# Substitutions in a nanobody against a Bacteroidales helicase-associated domain-containing protein

The target is a helicase-associated domain-containing protein from Bacteroidales.

Target sequence: MKNALRWQQNYDLLKAYIAEHHQLPDKKKVENRGLLNWWKYNKKLIKQGRLPHEQLLMLLQLNEMRTKSNGSLVDIASSEPSLT

Starting nanobody, numbered sequentially: EVQLVESGGGLVQPGGSLRLSCAASGRPISLYNMAWYRQAPGKGRELVAGIGVLGSTKYADSVKGRFTISRDNAKNTLYLQMNSLRPEDTAVYYCAAYDVLQTFLSPGRSKDNNYWGQGTLVTVSS

All structures and binding outcomes here are computed predictions, not measurements.

## Round 1

The binder receives threonine in place of Tyr98 and arginine in place of Leu105, which contact target Ile76 and Lys47, respectively. The pair is predicted to render it less potent. No reliable pose emerges; lost hydrophobic contact or repulsion from Lys47 may contribute.

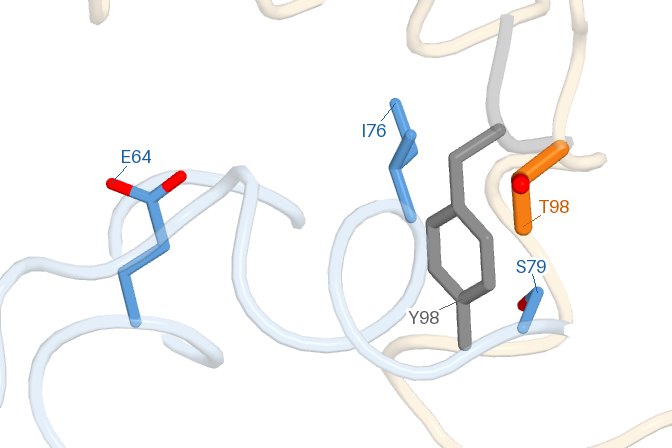
Threonine (orange) in place of Tyr98 (gray), with target Glu64, Ile76 and Ser79 (blue). Throughout, dashed lines are the polar contacts of just the one model drawn; some don't hold up in repeat predictions, and the text doesn't count them.

## Round 2

Phenylalanine goes in place of Gly50, tyrosine in place of Val100 and leucine in place of Phe104. Gly50 grazes target Leu73, Val100 meets Leu60 and Glu64, and Phe104 sits among Trp39, Lys43, Ile46, Leu60 and Asn63. Predicted association is disfavored relative to the running best. The variant's placement is uncertain, possibly because the added rings crowd the interface.

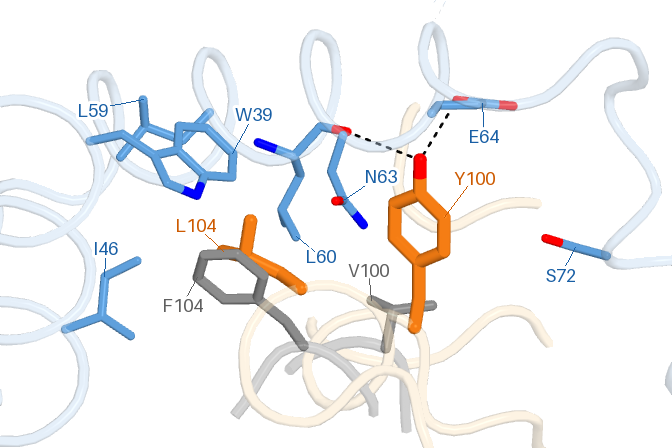
Leucine at 104 and tyrosine at 100, with target Trp39, Leu60 and Glu64.

## Round 3

The substitutions are glutamate in place of Gly52 and serine in place of Val53, which brush target Leu73 and Leu57, respectively. The nanobody ends up binding worse in the prediction, with no dependable pose to explain why.

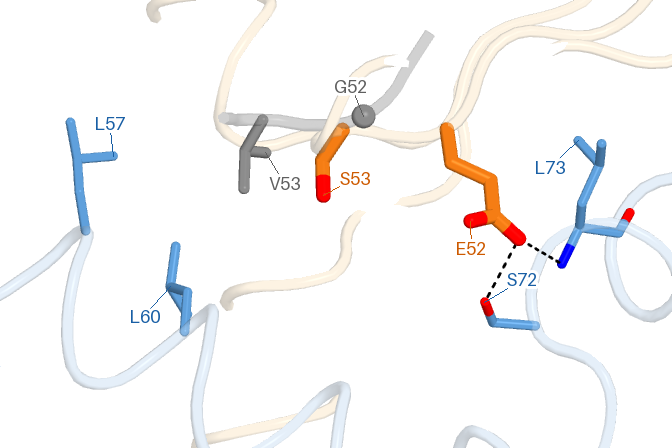
Glutamate at 52 and serine at 53, with target Leu57 and Leu73.

## Round 4

The binder takes valine in place of Leu101, which contacts target Leu60, and leucine in place of Phe104, whose backbone hydrogen-bonds to target Lys43. With both applied, predicted binding goes up, making this the running best.

Val101 reaches target Leu56 as well as Leu60. Leu104 trades target Ile46 for Leu59 and loses the hydrogen bond, while binder Leu105 gains contact with Lys43. The smaller aliphatic pair may fit these helices more closely.

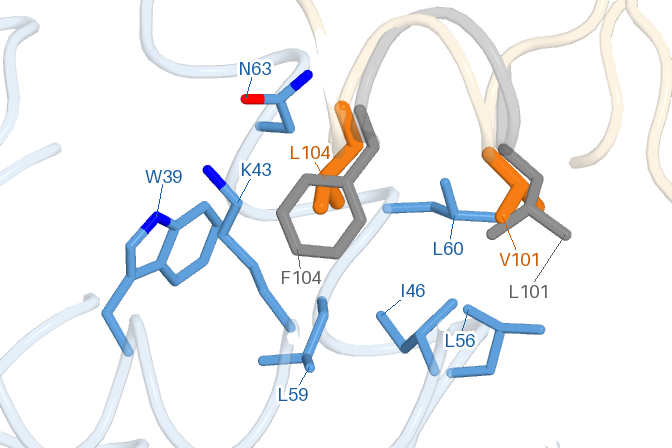
Leucine at 104 and valine at 101, with target Trp39, Leu56, Leu59 and Leu60.

## Round 5

Leucine returns in place of Val101, which contacts target Leu56 and Leu60, alongside tyrosine in place of Asn114, which hydrogen-bonds to the target's Ser79 backbone. The substitutions are expected to leave the binder less potent. The Leu56 contact and hydrogen bond disappear, and binder Trp116 leaves target Glu80; any of these losses could matter.

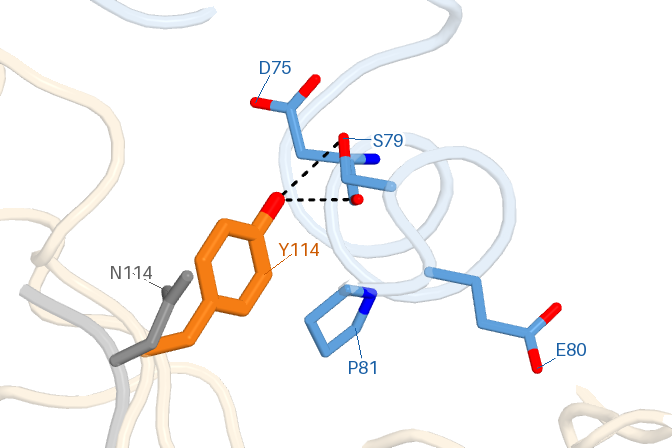
Tyrosine in place of Asn114, with target Asp75, Ser79 and Glu80.

## Round 6

Threonine goes in place of Leu31, which rests on target Leu56, and glutamate in place of Ile51, which grazes target Leu73. Modelled association is on par with the running best, which stays. Both new residues make only marginal contact, suggesting that these positions contribute little.

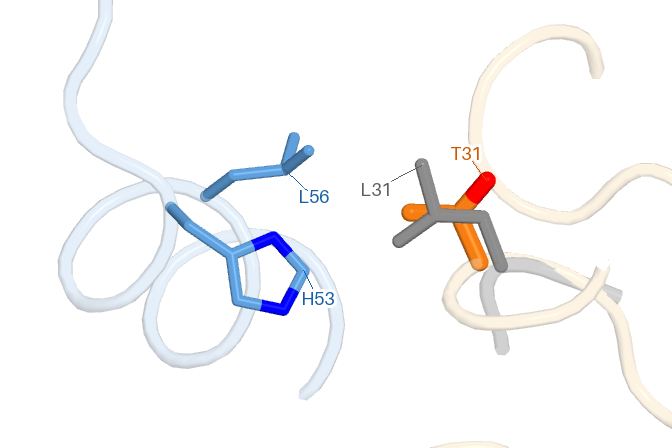
Threonine in place of Leu31, with target His53 and Leu56.

## Round 7

This round puts alanine in place of Val100, against target Leu60, and glutamine in place of Asn114, the partner of target Ser79. The nanobody is predicted to bind about as well as before, and neither substitution is kept. Ala100 retains Leu60, while Gln114 loses the hydrogen bond, which therefore seems dispensable.

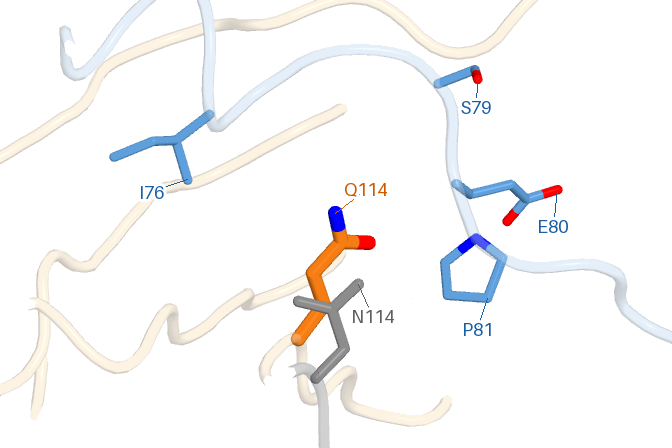
Glutamine in place of Asn114, with target Ile76 and Ser79.

## Round 8

The binder receives lysine in place of Gly52, which skims target Leu73, and leucine in place of Asn114, still bonded to target Ser79. Computed binding goes up, and both are carried forward.

In a shifted pose, Lys52 meets target Glu64 and Leu73, and Leu114 covers target Ile76. Binder Leu105 gains a backbone hydrogen bond to target Lys43, while binder Trp116 leaves Glu80 and Pro81. Charge complementarity and hydrophobic burial may both help.

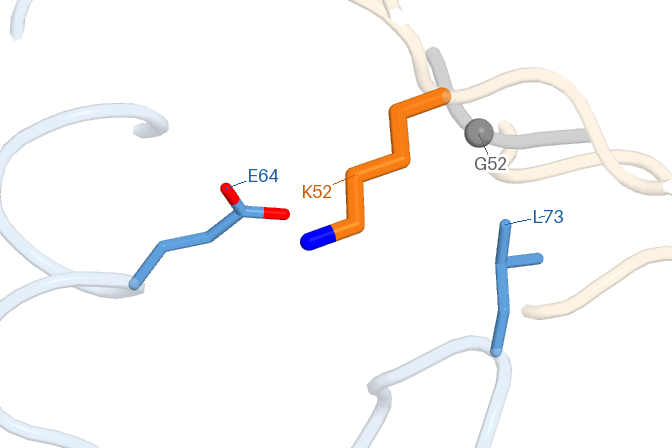
Lysine in place of Gly52, with target Glu64 and Leu73.

## Round 9

Leucine goes in place of Ala96, which lacks a stable contact, and phenylalanine in place of Tyr98, which lies against target Ile76. The pair leaves the binder about equally potent in the prediction and is not kept. The pose moves, with Leu96 grazing target Leu73 and Phe98 meeting Gly71. The tyrosine hydroxyl appears unnecessary.

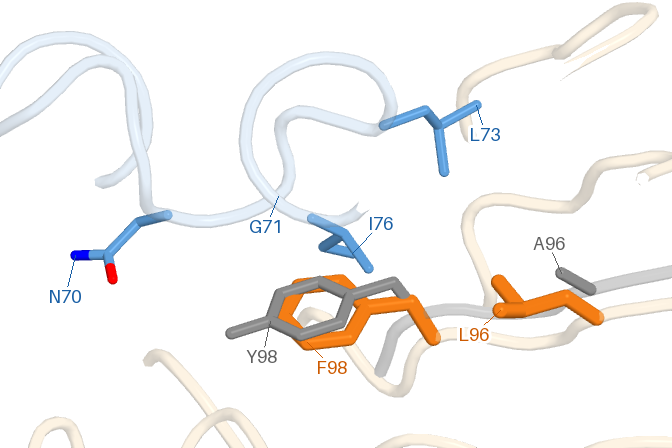
Phenylalanine at 98 and leucine at 96, with target Gly71, Leu73 and Ile76.

## Round 10

The variant carries glycine in place of Asn33, leucine in place of Lys52 and glutamine in place of Gly108. Lys52 contacts target Glu64 and Leu73, Asn33 brushes both, and Gly108 has no consistent partner. Predicted association is strongly disfavored relative to the running best.

Leu52 keeps both contacts, but the pose shifts, binder Leu54 leaves target Leu57, and binder Leu105 loses its hydrogen bond. Removing the positive charge beside Glu64 may be costly, as may added flexibility at 33.

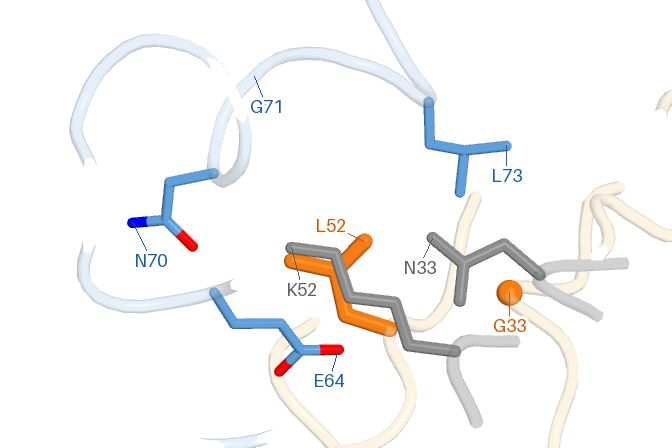
Leucine at 52 and glycine at 33, with target Glu64 and Leu73.

## Round 11

Valine goes in place of Leu31, now grazing target His53 and Leu56, and serine in place of Thr103, grazing target Asn63. Modelled binding ends up about the same, so the running best stands. These light contacts persist, as suits conservative changes, although binder Leu105 loses its hydrogen bond.

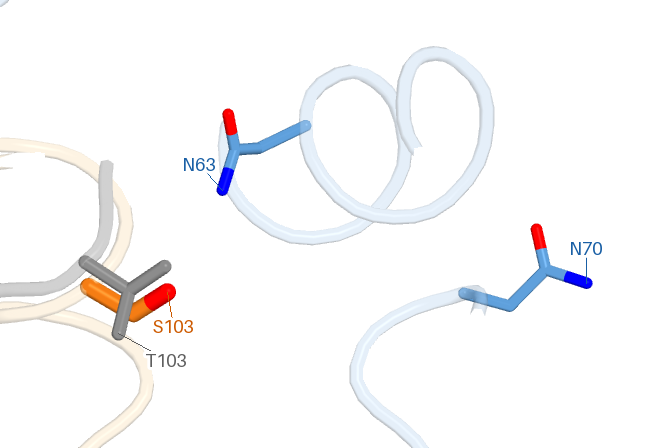
Serine in place of Thr103, with target Asn63 and Asn70.

## Round 12

The binder takes tyrosine in place of Ala35, which brushes target Leu73, and asparagine in place of Leu104, nestled among target Trp39, Lys43, Leu59, Leu60 and Asn63. Predicted binding goes down sharply. No reliable pose results; a polar amide may suit this largely hydrophobic pocket poorly, and tyrosine may crowd Leu73.

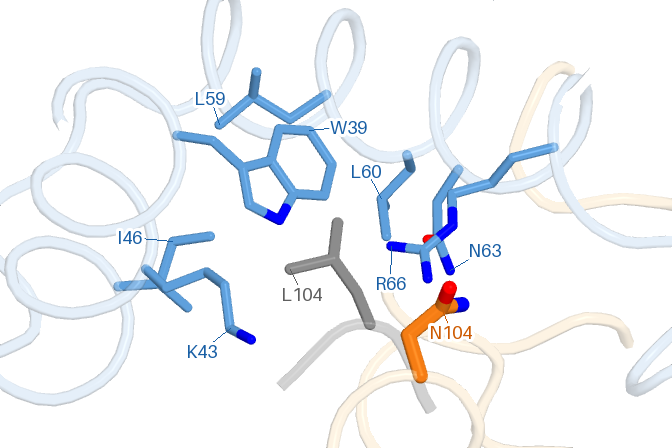
Asparagine in place of Leu104, overlaid on the earlier pose, with target Trp39, Leu59 and Leu60.

## Round 13

Glutamine goes in place of Tyr98, against target Ile76, and tyrosine in place of Leu104, in the target's Trp39 pocket. The pair is predicted to render the binder far less potent.

Gln98 contacts target Leu73 and Ile76, and Tyr104 adds Ile46. However, the pose shifts, separating binder Leu54 from target Leu57 and binder Val101 from target Leu60, and breaking the binder's Leu105 hydrogen bond. The bulkier ring may displace its neighbors.

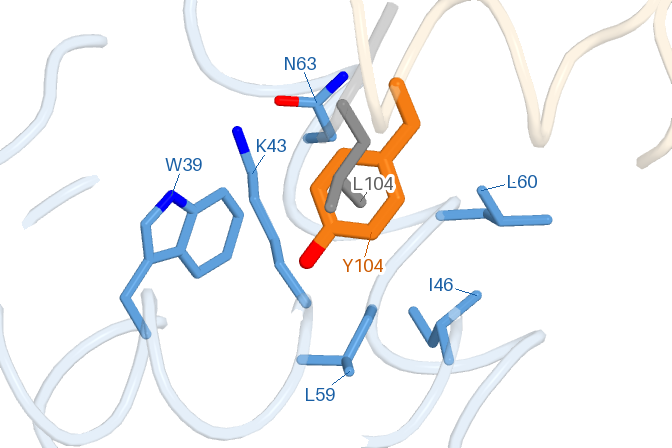
Tyrosine in place of Leu104, with target Trp39, Ile46 and Leu60.

## Round 14

The substitutions are glutamate in place of Lys52, phenylalanine in place of Leu104 and aspartate in place of Leu114, at the target's Glu64, Trp39 pocket and Ile76, respectively. Computed association is strongly disfavored relative to the running best.

In an altered pose, Glu52 loses target Glu64, plausibly through repulsion, and Asp114 exchanges Ile76 for Ser79. Phe104 adds target Ile46 and takes over the Lys43 hydrogen bond, but binder Val100 and Val101 both leave target Leu60. No single cause is isolated.

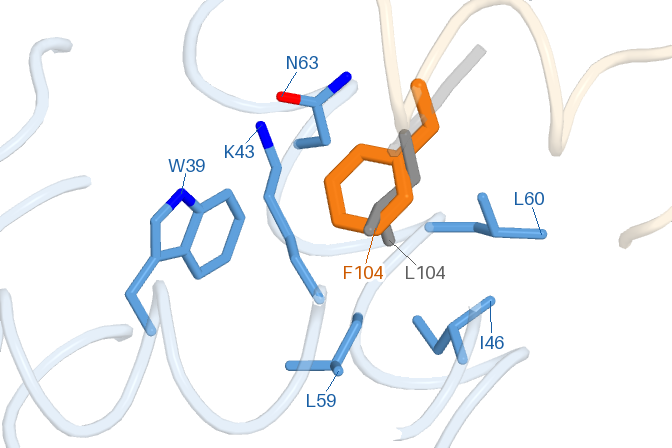
Phenylalanine in place of Leu104, with target Trp39, Lys43 and Leu60.

## Round 15

This round pairs valine in place of Leu31, lightly touching target His53 and Leu56, with phenylalanine in place of the pocket residue Leu104. The nanobody ends up binding worse in the model.

Phe104 again reaches target Ile46 and takes over the Lys43 bond, while the pose shifts and binder Val100 leaves target Leu60. Since Val31 is tolerated in round 11, phenylalanine is the likelier cause.

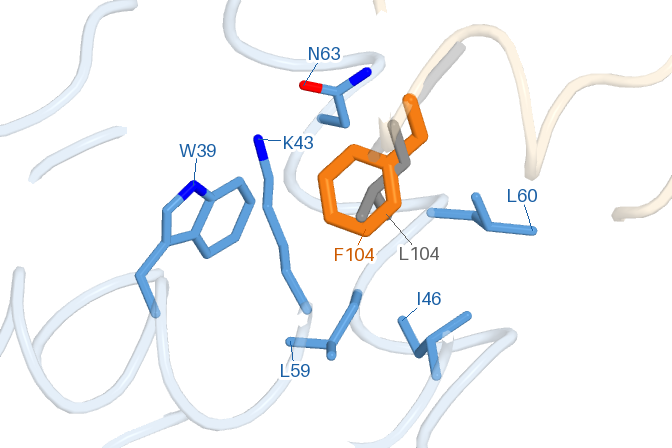
Phenylalanine in place of Leu104, with target Lys43, Ile46 and Leu60.

## Round 16

Tyrosine goes in place of Ser30, which has no stable partner, and phenylalanine in place of Leu104, beside target Trp39. With both applied, predicted binding falls steeply. Tyr30 gains target His53 and Phe104 repeats its contacts, but binder Leu54 loses target Leu57 and binder Leu105 its hydrogen bond. The ring at 104 again seems unfavorable, and Tyr30 may add to the cost.

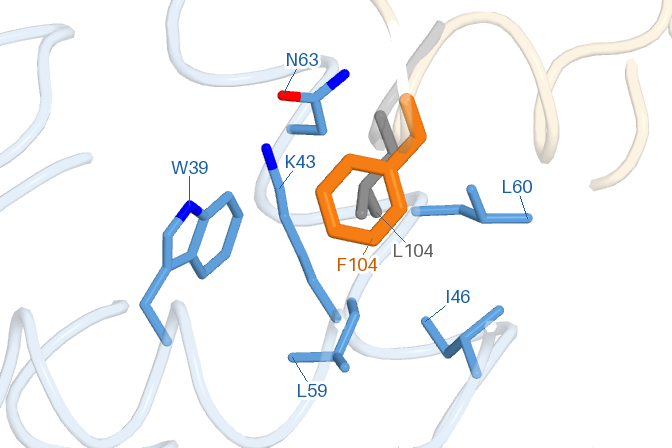
Phenylalanine in place of Leu104, with target Trp39, Ile46 and Leu59.

## Round 17

The binder receives phenylalanine in place of Tyr98, alanine in place of Val100 and aspartate in place of Thr103, which touch target Ile76, Leu60 and, faintly, Asn63. It is expected to be about equally potent, and the running best stays.

As the pose shifts, Asp103 hydrogen-bonds to Asn63 and binder Lys58 meets target Val74. Looser contacts at 98 and 100 may offset these gains.

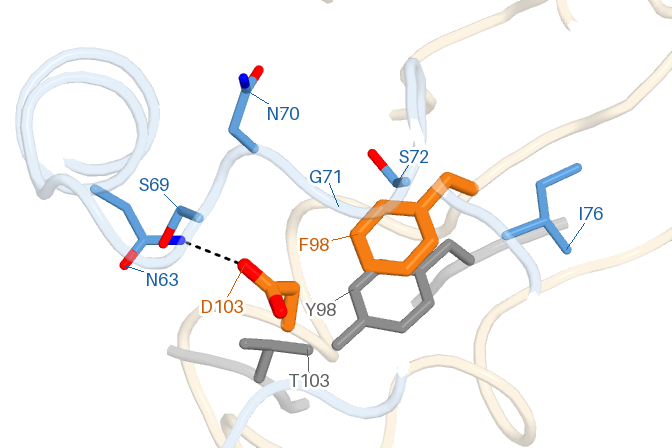
Phenylalanine at 98 and aspartate at 103, with target Asn63 and Ile76.

## Round 18

The variant has aspartate in place of Thr103, glycine in place of Pro107 and leucine in place of Arg109. Thr103 and Pro107 graze target Asn63 and Arg66, respectively; Arg109 lacks a stable contact. Predicted association is favored over the running best, and the substitutions are kept.

Asp103 hydrogen-bonds to target Asn63, Gly107 brushes Arg66 and Lys68, and Leu109 settles on Ile76. The shifted pose brings binder Ala35 and Tyr98 against target Leu73. Added hydrophobic burial, the hydrogen bond and a freer loop may each contribute.

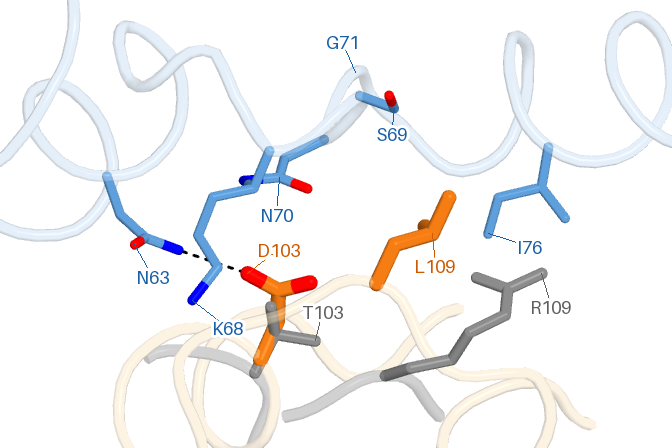
Leucine at 109 and aspartate at 103, with target Asn63 and Ile76 and the earlier binder overlaid on the new pose.

## What the predictions favor

The overall best design comes from round 18 and carries Lys52, Val101, Asp103, Leu104, Gly107, Leu109 and Leu114. It is predicted to bind far better than the starting nanobody, with moderate confidence in its interface.

Final sequence: EVQLVESGGGLVQPGGSLRLSCAASGRPISLYNMAWYRQAPGKGRELVAGIKVLGSTKYADSVKGRFTISRDNAKNTLYLQMNSLRPEDTAVYYCAAYDVVQDLLSGGLSKDNLYWGQGTLVTVSS

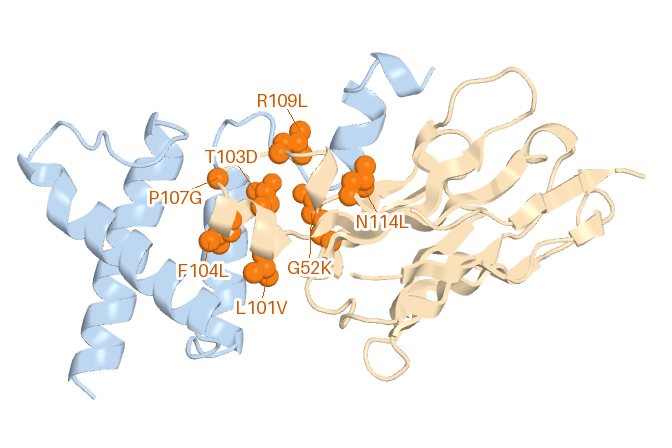
The final complex, with the target pale blue, the binder pale orange and substituted side chains as orange spheres.

The predictions favor compact aliphatic side chains against the target's helices: leucine at binder position 104 among target Trp39, Leu59 and Leu60, valine at 101 on Leu56 and Leu60, and leucine at 105 along Lys43, Ile46 and Lys47. A second hydrophobic patch, target Leu73 and Ile76, is covered by a ring at binder position 98 and leucines at 109 and 114. Binder Lys52 adds a salt bridge to target Glu64, and Asp103 a hydrogen bond to Asn63. Because these substitutions arrive in groups, their individual benefits remain inferences.

The predictions disfavor variants with aromatic residues or asparagine at 104, or with glutamate or leucine at 52. Extra contacts from a larger side chain appear to be no advantage when neighboring residues lose theirs.